User: The target is a winged helix-turn-helix domain-containing protein from Eubacteriales, possibly just one domain of it: MIMDIERRCVTIRGQIIELTQKEYMILELLMTHQDKVFTKANLYESIWEDRYLGDDNVIKAHMSHLRNKLKKANPKTQYIETVWGLGYRLYKNRS

The starting binder is a nanobody: DVQLVESGGGLVQAGGSLRLSCAASGFTFKNAYMYWGRQAPGKGREWVSGIKPSGNSKAYASSVKGRFTISRDNAKNTLYLQMNNLKPEDTALYYCVKATIIIYAEEYTTKRTYYWGQGTQVTVSS

Predicted complex (target, then binder):
């Protein structure tokens, strides 16, 4: 998966992935901070620029759509990891 | 074609002020990380200041912090550097710099490529 930040373009196996503005912003944040675990509050406040009140549905819905689009483009690779009890990060696969 | 055209340099007395401008074209300016760099006579290039695409985050070299202010106008595709309380050691060729950033998820690798303009001369006399 390749992200060109200037063009706001994401490709997997040469295929351009059509992302919504929020999906792109989530992915960009994870990719530019590859070792950081983002809590739901971190993601919400960074992207919506508003106070997080604990409503998980907005983040979960966008994350689900983003993950489904990435999985459709490359079913063999997990790009986004859920870190149990903490949040989300870019998947770091060494195997 | 990426074009970065700096202007606003000149000769100024110590303690004076100058405002540099950079007219940018050939890329999506509002999405680009932008920088000012400089090269003093007989020295290597050094970074002066940087600004994120939104303009909400700015960075400065310690030698200019508190005296220089970076800003951008994304509607005009223009980068600015306000230089106050200028010192003779600020004498340099000042460059507008654009970064291209490509991230490779599987390799955990970020490729940064920098484009430098032609520069504008700033000379500070005592």
């Amino acid at each position: 998966m390749i992200m060109d930040i200037e063009r706001r373009c994401v490709t997997i196996r040469g295929q351009i992935i059509e992302l919504t503005q929020k999906e792109y912003m989530i992915l960009e944040l994870l990719m530019t901070h590859q070792d950081k675990v983002f809590t739901k509050a971190n993601l919400y406040e960074s992207i919506w620029e508003d106070r997080y009140l604990g409503d998980d549905n907005v983040i979960k819905a966008h994350m689900s759509h983003l993950r489904n689009k990435l999985k459709k483009a490359n079913p063999k690779t997990q790009y986004i990891e859920t870190v149990w009890g903490l949040g989300y990060r870019l998947y770091k696969n060494r195997s | 074609d990426v074009q970065l055209v700096e202007s606003g340099g000149g000769l100024v007395q110590a303690g004076g002020s100058l405002r540099l401008s950079c007219a940018a074209s050939g890329f999506t300016f509002k999405n680009a990380y932008m920088y000012w760099g400089r090269q003093a006579p007989g020295k290597g290039r050094e970074w002066v200041s940087g600004i994120k695409p939104s303009g909400n985050s700015k960075a400065y070299a310690s030698s200019v912090k508190g005296r220089f202010t970076i800003s951008r106008d994304n509607a005009k595709n223009t980068l600015y550097l306000q230089m106050n309380n200028l010192k003779p050691e600020d004498t340099a060729l000042y460059y507008c710099v654009k970064a291209t950033i490509i991230i490779y998820a599987e390799e955990y690798t970020t490729k940064r490529t920098y484009y430098w303009g032609q520069g504008t001369q700033v000379t500070v006399s005592s």

How does it sit?

Reply: All structures and binding outcomes here are computed from models of the complex, not measured. Numbering runs sequentially along each chain, without an antibody scheme.

The binder's CDR3 lies along the target's N-terminus like an extra strand: Ile101, Ile103 and Ala105 form backbone hydrogen bonds with target Ile5, Met3 and Met1, respectively. Binder Lys98 makes a salt bridge with target Glu6, which CDR1 also touches.

User: In CDR3, Tyr104 rests on target Ile2, while Tyr108 contacts target Gln34 and Lys92. What's the verdict on mutating both to Glu?

Reply: Unfavorable: weaker predicted binding, with no reliable pose. Glutamate probably suits hydrophobic Ile2 poorly, but the two mutations can't be judged separately.

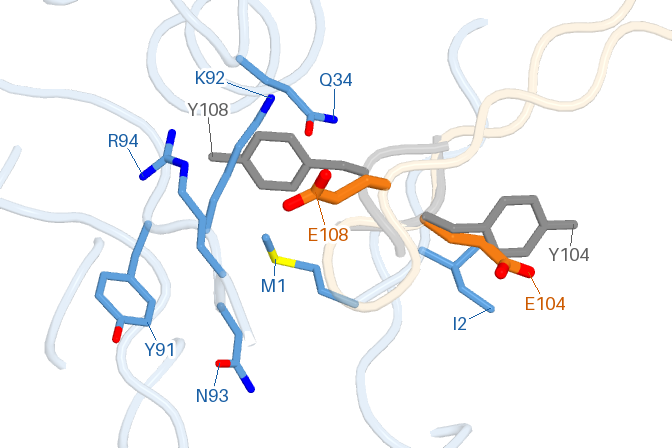
Tyr104 and Tyr108 to Glu near target Ile2, Gln34 and Lys92, with old side chains gray, new ones orange and target residues blue. Here and below, any dashes link polar atoms that lie close in one sampled model; the text counts only contacts that most of the models share.

User: In CDR1, Phe27 lies against target Glu6 and Tyr33 grazes target Ile5. Rate Phe27 to Ile with Tyr33 to Met.

Reply: Neutral, most likely. Ile27 only brushes Glu6 and Met33 has no lasting contact, but binder Thr28 now meets Glu6, perhaps compensating.

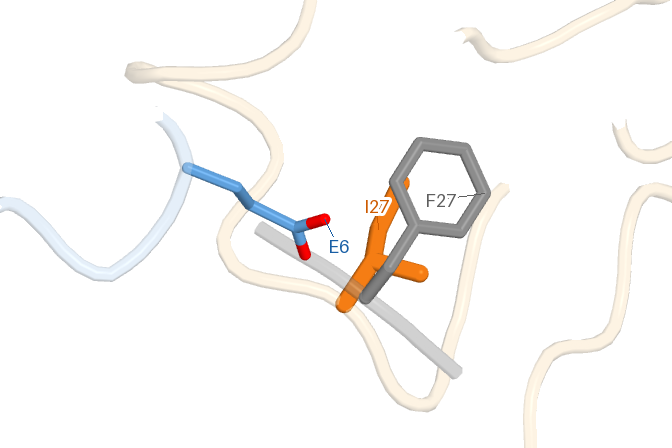
Phe27 to Ile beside target Glu6.

User: Asn31 in CDR1 touches target Glu6 and Arg8, hydrogen-bonding to the Glu6 backbone. Tag Asn31 to Val: better, worse or tie?

Reply: Worse, as predicted, and the pose becomes uncertain. Valine's side chain cannot form that bond and may be too short to make up for it through packing.

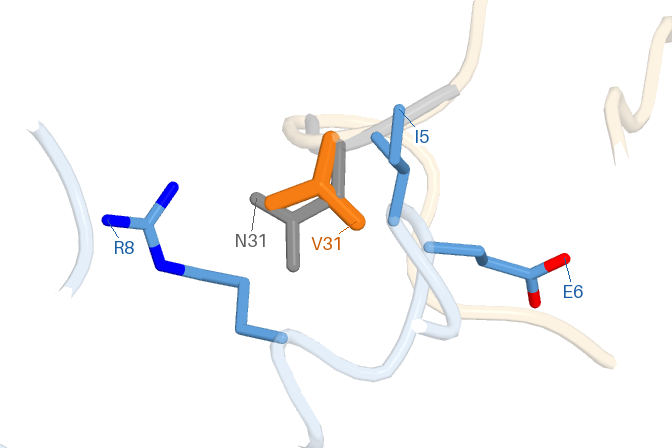
Asn31 to Val, laid onto the earlier pose, near target Ile5, Glu6 and Arg8.

User: What's the verdict on Tyr104, the partner of target Ile2, to Trp?

Reply: Unfavorable: binding is expected to weaken, and no convincing pose emerges. The larger ring may not fit beside the paired strands.

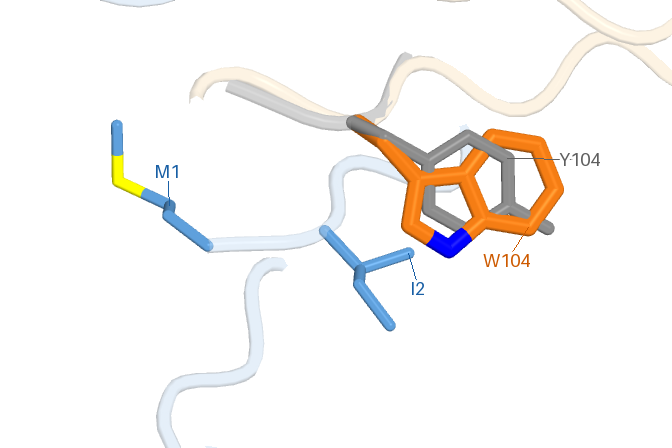
Tyr104 to Trp near target Met1 and Ile2.

User: Thr109 in CDR3 has no regular contact with the target. Rate Thr109 to Glu.

Reply: Most likely neutral. Glutamate finds no steady partner either, so this position seems to lie outside the interface.

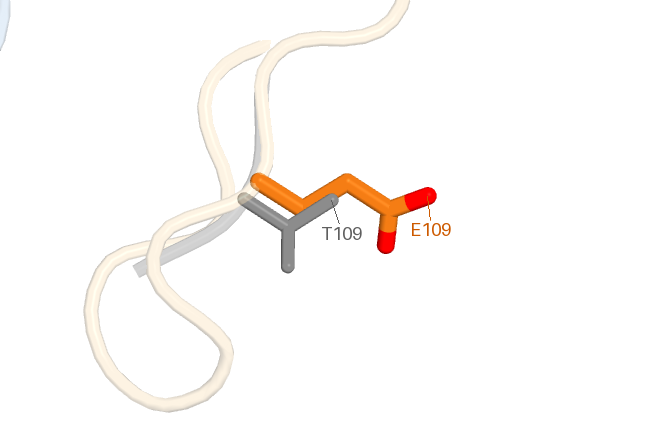
Thr109 to Glu, with no target residue close enough to draw.

User: Thr100 in CDR3 just grazes target Glu6. How would you tag Thr100 to His?

Reply: Better in the prediction, making this the running best. His100 hydrogen-bonds to target Asp4 and sits against both Asp4 and Glu6, while binder Tyr33 settles onto target Ile5. A polar ring that can donate a hydrogen bond plausibly suits this acidic patch.

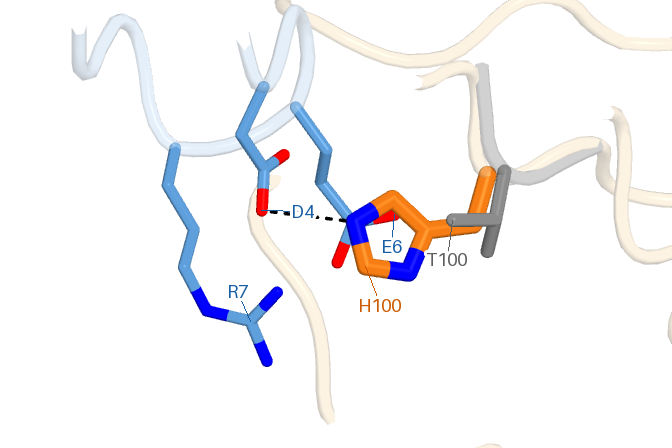
Thr100 to His near target Asp4, Glu6 and Arg7.

User: Further along CDR3, Ala105 pairs with target Met1, and Glu106 hydrogen-bonds to the Met1 backbone and target Tyr79. What's the verdict on Ala105 to Phe with Glu106 to Tyr?

Reply: Indifferent: no real change in predicted binding, so neither is kept. Phe105 retains the backbone bond and reaches target Met31, Thr77, Tyr79, Leu90 and Tyr91. Tyr106 bonds to target Asn74 and Tyr79 but gives up Met1. Gains and losses may cancel.

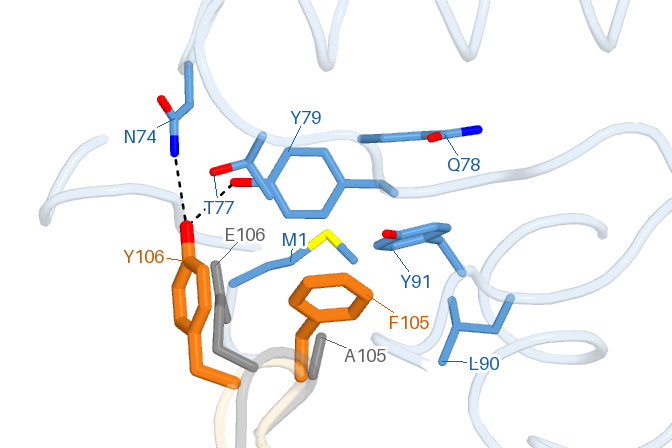
Ala105 to Phe and Glu106 to Tyr near target Met1, Asn74, Tyr79 and Leu90.

User: Tyr108 now lies on target Lys92 and bonds to the backbone of target Tyr91 and Asn93. Rate Tyr108 to Leu.

Reply: Probably neutral. Leucine stays against Lys92 without those hydrogen bonds, suggesting they contribute little.

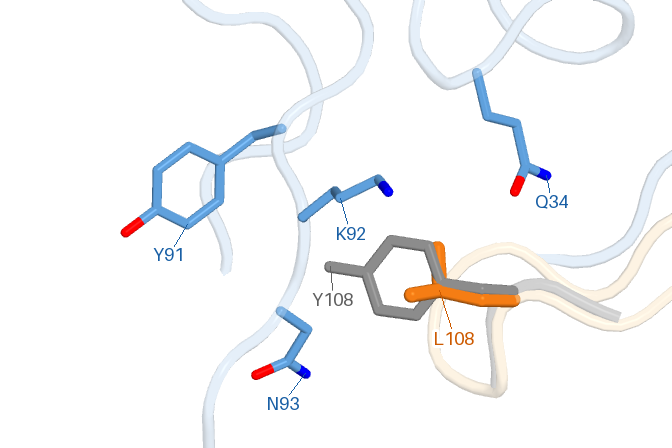
Tyr108 to Leu near target Tyr91, Lys92 and Asn93.

User: In CDR1, Thr28 skims target Glu6, and Asn31 still bonds to its backbone and touches target Arg8. Better, worse or tie for Thr28 to Pro with Asn31 to Tyr?

Reply: Better, by prediction, and both join His100 in the running best. Pro28 presses on Glu6, and Tyr31 covers Glu6 and Arg8 without the hydrogen bond. Proline may stiffen the loop while tyrosine supplies a broad surface, though their shares are unresolved.

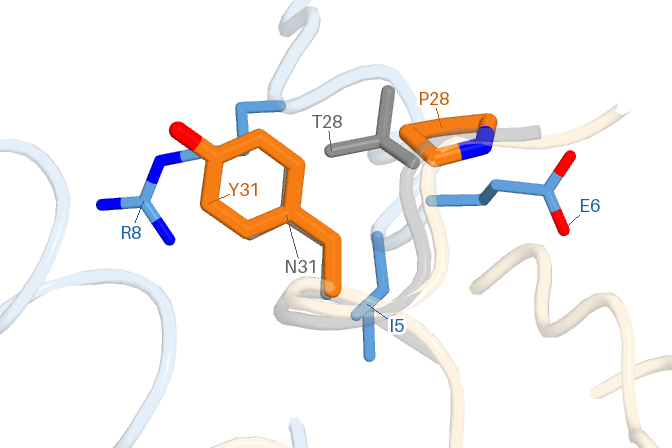
Thr28 to Pro and Asn31 to Tyr near target Ile5, Glu6 and Arg8.

User: Phe27 now has only a glancing contact with target Glu6. What's the verdict on Phe27 to Lys?

Reply: Unfavorable: weaker modelled binding. Lys27 forms a salt bridge with Glu6, but it also approaches the positive target Arg7, and binder Pro28 loses its contact with Glu6. Those costs probably outweigh the new bridge.

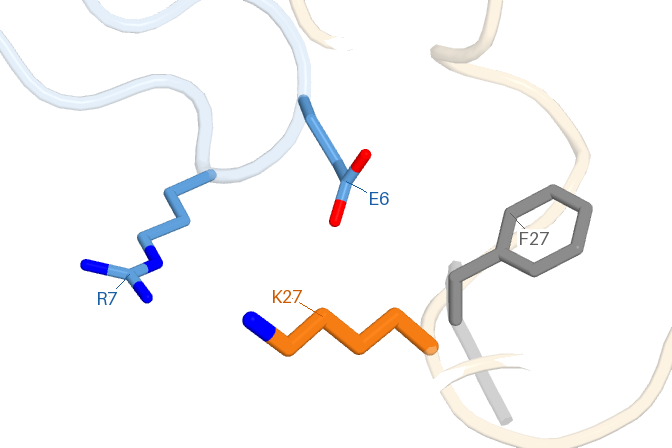
Phe27 to Lys near target Glu6 and Arg7.

User: Tyr108 here contacts target Lys92 and Arg94 and bonds to the backbone from Tyr91 to Asn93. Rate Tyr108 to Asn.

Reply: Neutral, in all likelihood. Asn108 merely brushes target Gln34 and Lys92, so tyrosine's contacts at this edge appear dispensable.

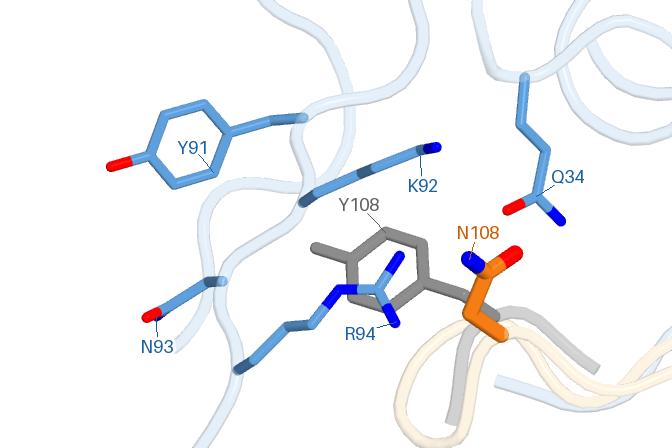
Tyr108 to Asn near target Gln34, Lys92 and Arg94.

User: Which tag fits Phe27, still grazing target Glu6, to Tyr?

Reply: A predicted tie, so Phe27 stays. Tyrosine makes fuller contact with Glu6, but the similar ring apparently adds little.

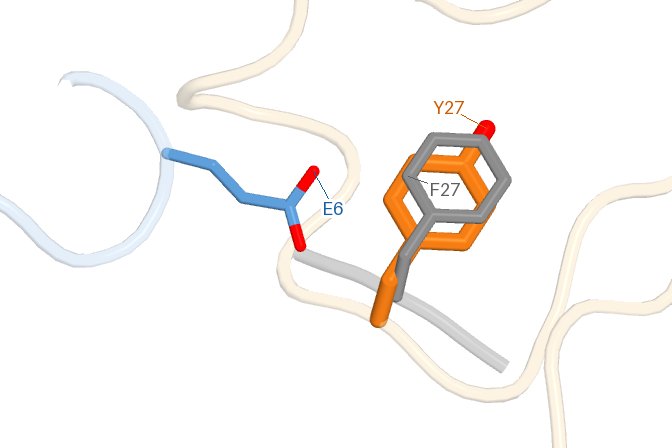
Phe27 to Tyr beside target Glu6.

User: Binder Tyr31 covers target Glu6 and Arg8. What's the verdict on Tyr31 to Val?

Reply: Unfavorable: weaker computed binding. Valine touches the same residues, presumably with less surface. It has now lost to both asparagine and tyrosine, perhaps because it offers neither a hydrogen bond nor a broad ring.

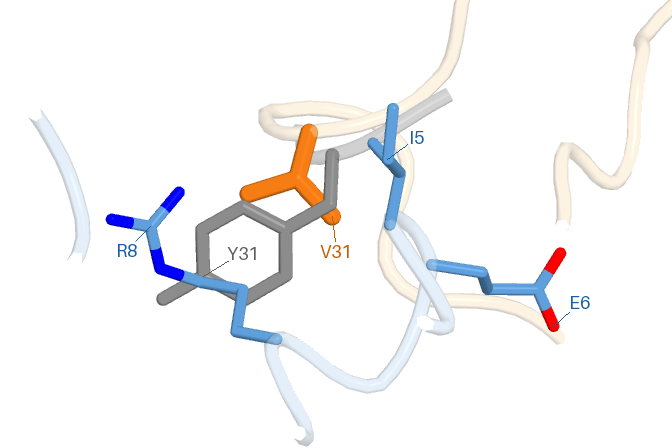
Tyr31 to Val near target Ile5, Glu6 and Arg8.

User: Ala105 touches only target Met1, through packing and a backbone bond. Rate Ala105 to Phe by itself.

Reply: Beneficial, most likely, and it enters the running best. The backbone bond remains, and the ring nestles among target Met1, Met31, Thr77, Tyr79, Leu90 and Tyr91, although binder Glu106 loses its bond to Tyr79. Filling this largely hydrophobic pocket probably explains the gain. Tyr106 may have masked it earlier, but CDR1 also differed then.

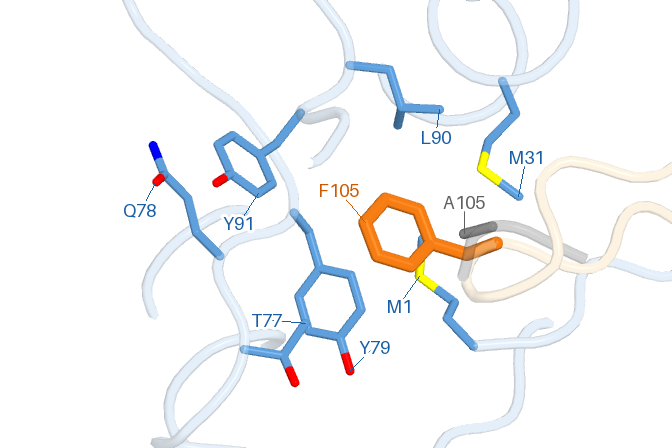
Ala105 to Phe among target Met1, Met31, Tyr79, Leu90 and Tyr91.

User: Ile103 in CDR3 pairs with the backbone of target Met3, and its side chain meets target Ile5, Met31 and Thr32. Tag Ile103 to Val.

Reply: Far worse in the prediction, leaving no dependable pose. Valine is just one carbon smaller, so a snug hydrophobic fit here seems to anchor the strand.

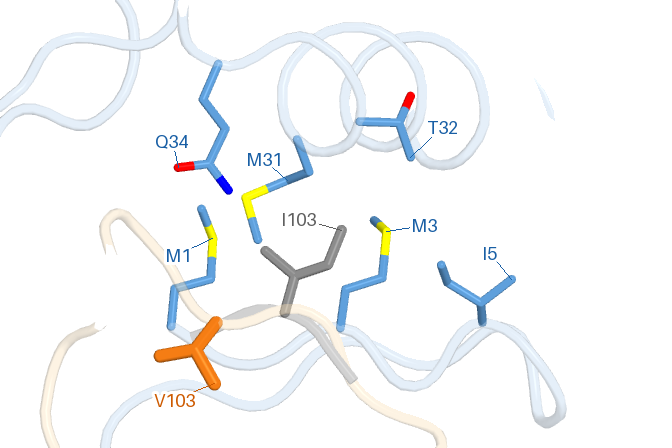
Ile103 to Val near target Met3, Ile5, Met31 and Thr32.

User: His100 bonds to target Asp4 and leans on target Glu6. What's the verdict on His100 to Phe?

Reply: Strongly unfavorable: much weaker predicted binding. Phe100 touches only Glu6. Binder Ile102 also loses target Asp4, and binder Ile103 loses target Thr32. A nonpolar ring cannot replace the hydrogen bond, and the adjoining strand seems to loosen.

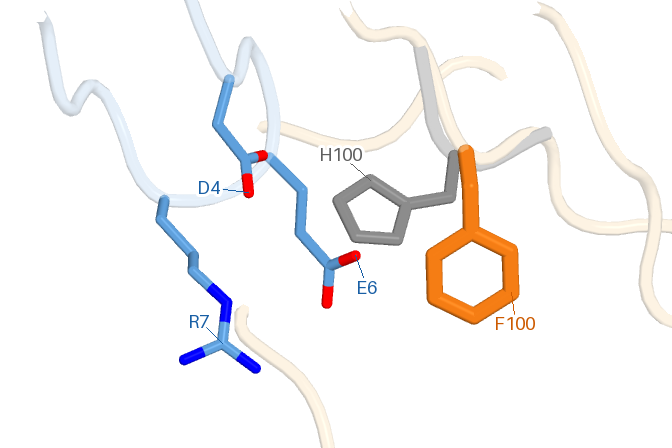
His100 to Phe near target Asp4, Glu6 and Arg7.

User: With His100 on target Asp4 and Glu6, and Tyr108 on target Lys92 and Asn93, rate His100 to Ser with Tyr108 to Gly.

Reply: Harmful, most likely. Ser100 bonds to Glu6 instead of Asp4, Gly108 has no stable contact, and binder Tyr33 leaves target Ile5. Since position 108 tolerates leucine and asparagine, losing histidine is the likelier cause, though glycine's flexibility could contribute.

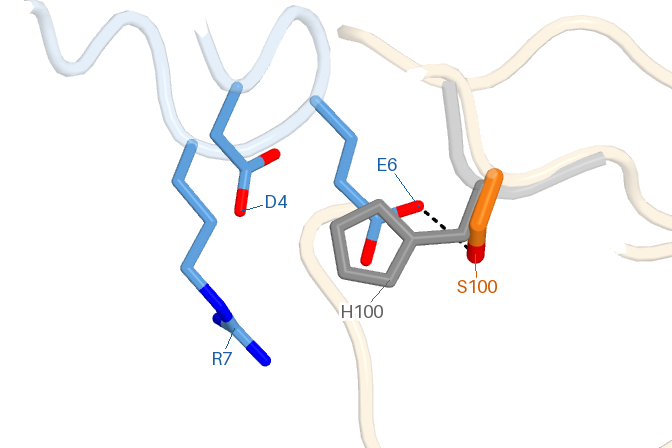
His100 to Ser near target Asp4, Glu6 and Arg7.

User: Ala32 in CDR1 makes no consistent contact with the target. Is Ala32 to Thr better, worse or a tie?

Reply: Predicted to be better, so it becomes the running best. Thr32 only grazes target Glu6, and the contacts don't explain the gain.

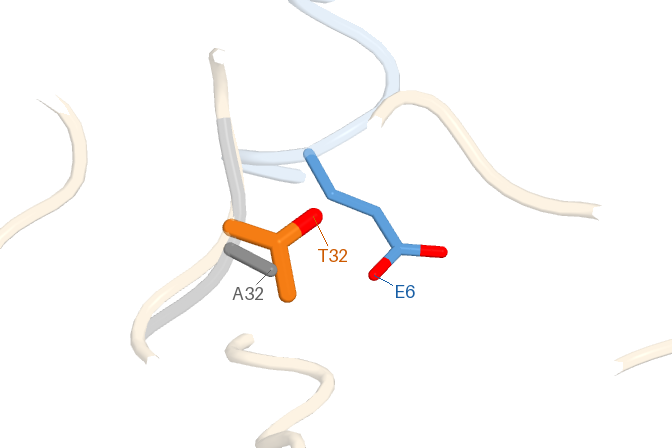
Ala32 to Thr beside target Glu6.

User: Phe27 brushes target Glu6, and Phe105 fills the pocket beside target Met1. What's the verdict on Phe27 to Met with Phe105 to Leu?

Reply: Unfavorable: weaker expected binding. Met27 has no steady contact. Leu105 keeps the backbone bond and most pocket contacts but misses target Tyr91, and binder Ile103 slips off target Thr32. A less complete fill may be responsible, though neither mutation is isolated.

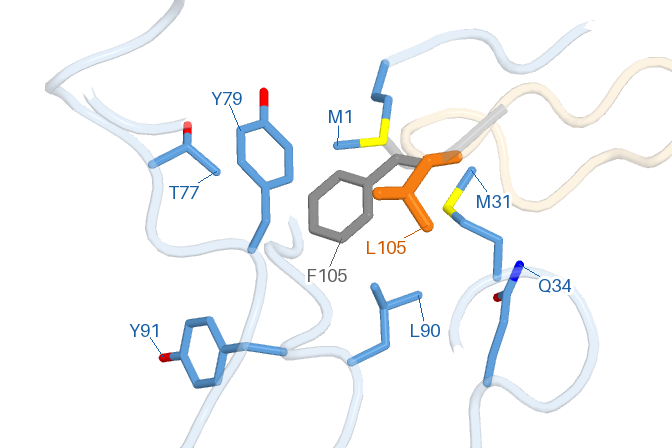
Phe105 to Leu among target Met1, Met31, Tyr79, Leu90 and Tyr91.

User: Which design is best overall?

Reply: The one combining Thr28 to Pro, Asn31 to Tyr, Ala32 to Thr, Thr100 to His and Ala105 to Phe. It is predicted to bind far better than the start, with a confidently modelled interface.

Its sequence is: DVQLVESGGGLVQAGGSLRLSCAASGFPFKYTYMYWGRQAPGKGREWVSGIKPSGNSKAYASSVKGRFTISRDNAKNTLYLQMNNLKPEDTALYYCVKAHIIIYFEEYTTKRTYYWGQGTQVTVSS

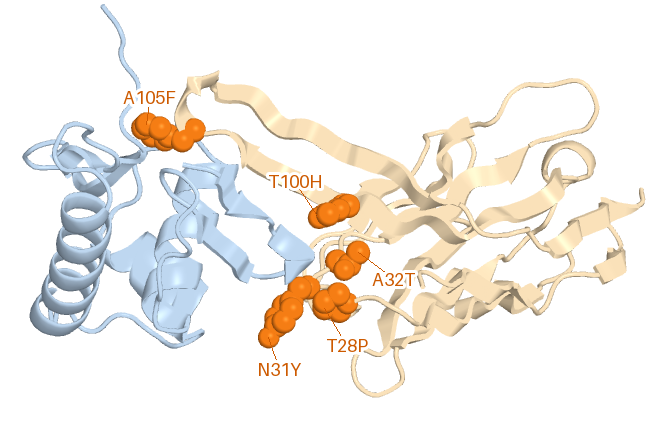
The final complex, with the target pale blue, the binder pale orange and side chains that differ from the start as orange spheres.

User: What does this target want from a binder?

Reply: The predictions favor a CDR3 strand whose positions 101, 103 and 105 pair with the backbone of target Ile5, Met3 and Met1. They favor isoleucine at 103, against target Ile5, Met31 and Thr32, and phenylalanine at 105, in the pocket lined by target Met1, Met31, Tyr79, Leu90 and Tyr91. Between them, Tyr104 is best left on target Ile2.

At the acidic patch, they favor histidine at 100 bonding to target Asp4, with Lys98 retaining its salt bridge to target Glu6. In CDR1, the preferred combination is Pro28, Thr32 and a broad tyrosine ring at 31 over target Glu6 and Arg8. Binder positions 108 and 109 look more forgiving.

The predictions argue most strongly against shortening Ile103 or placing a nonpolar ring at 100. They also disfavor valine at 31, tryptophan at 104 and lysine at 27, where a positive charge comes close to target Arg7.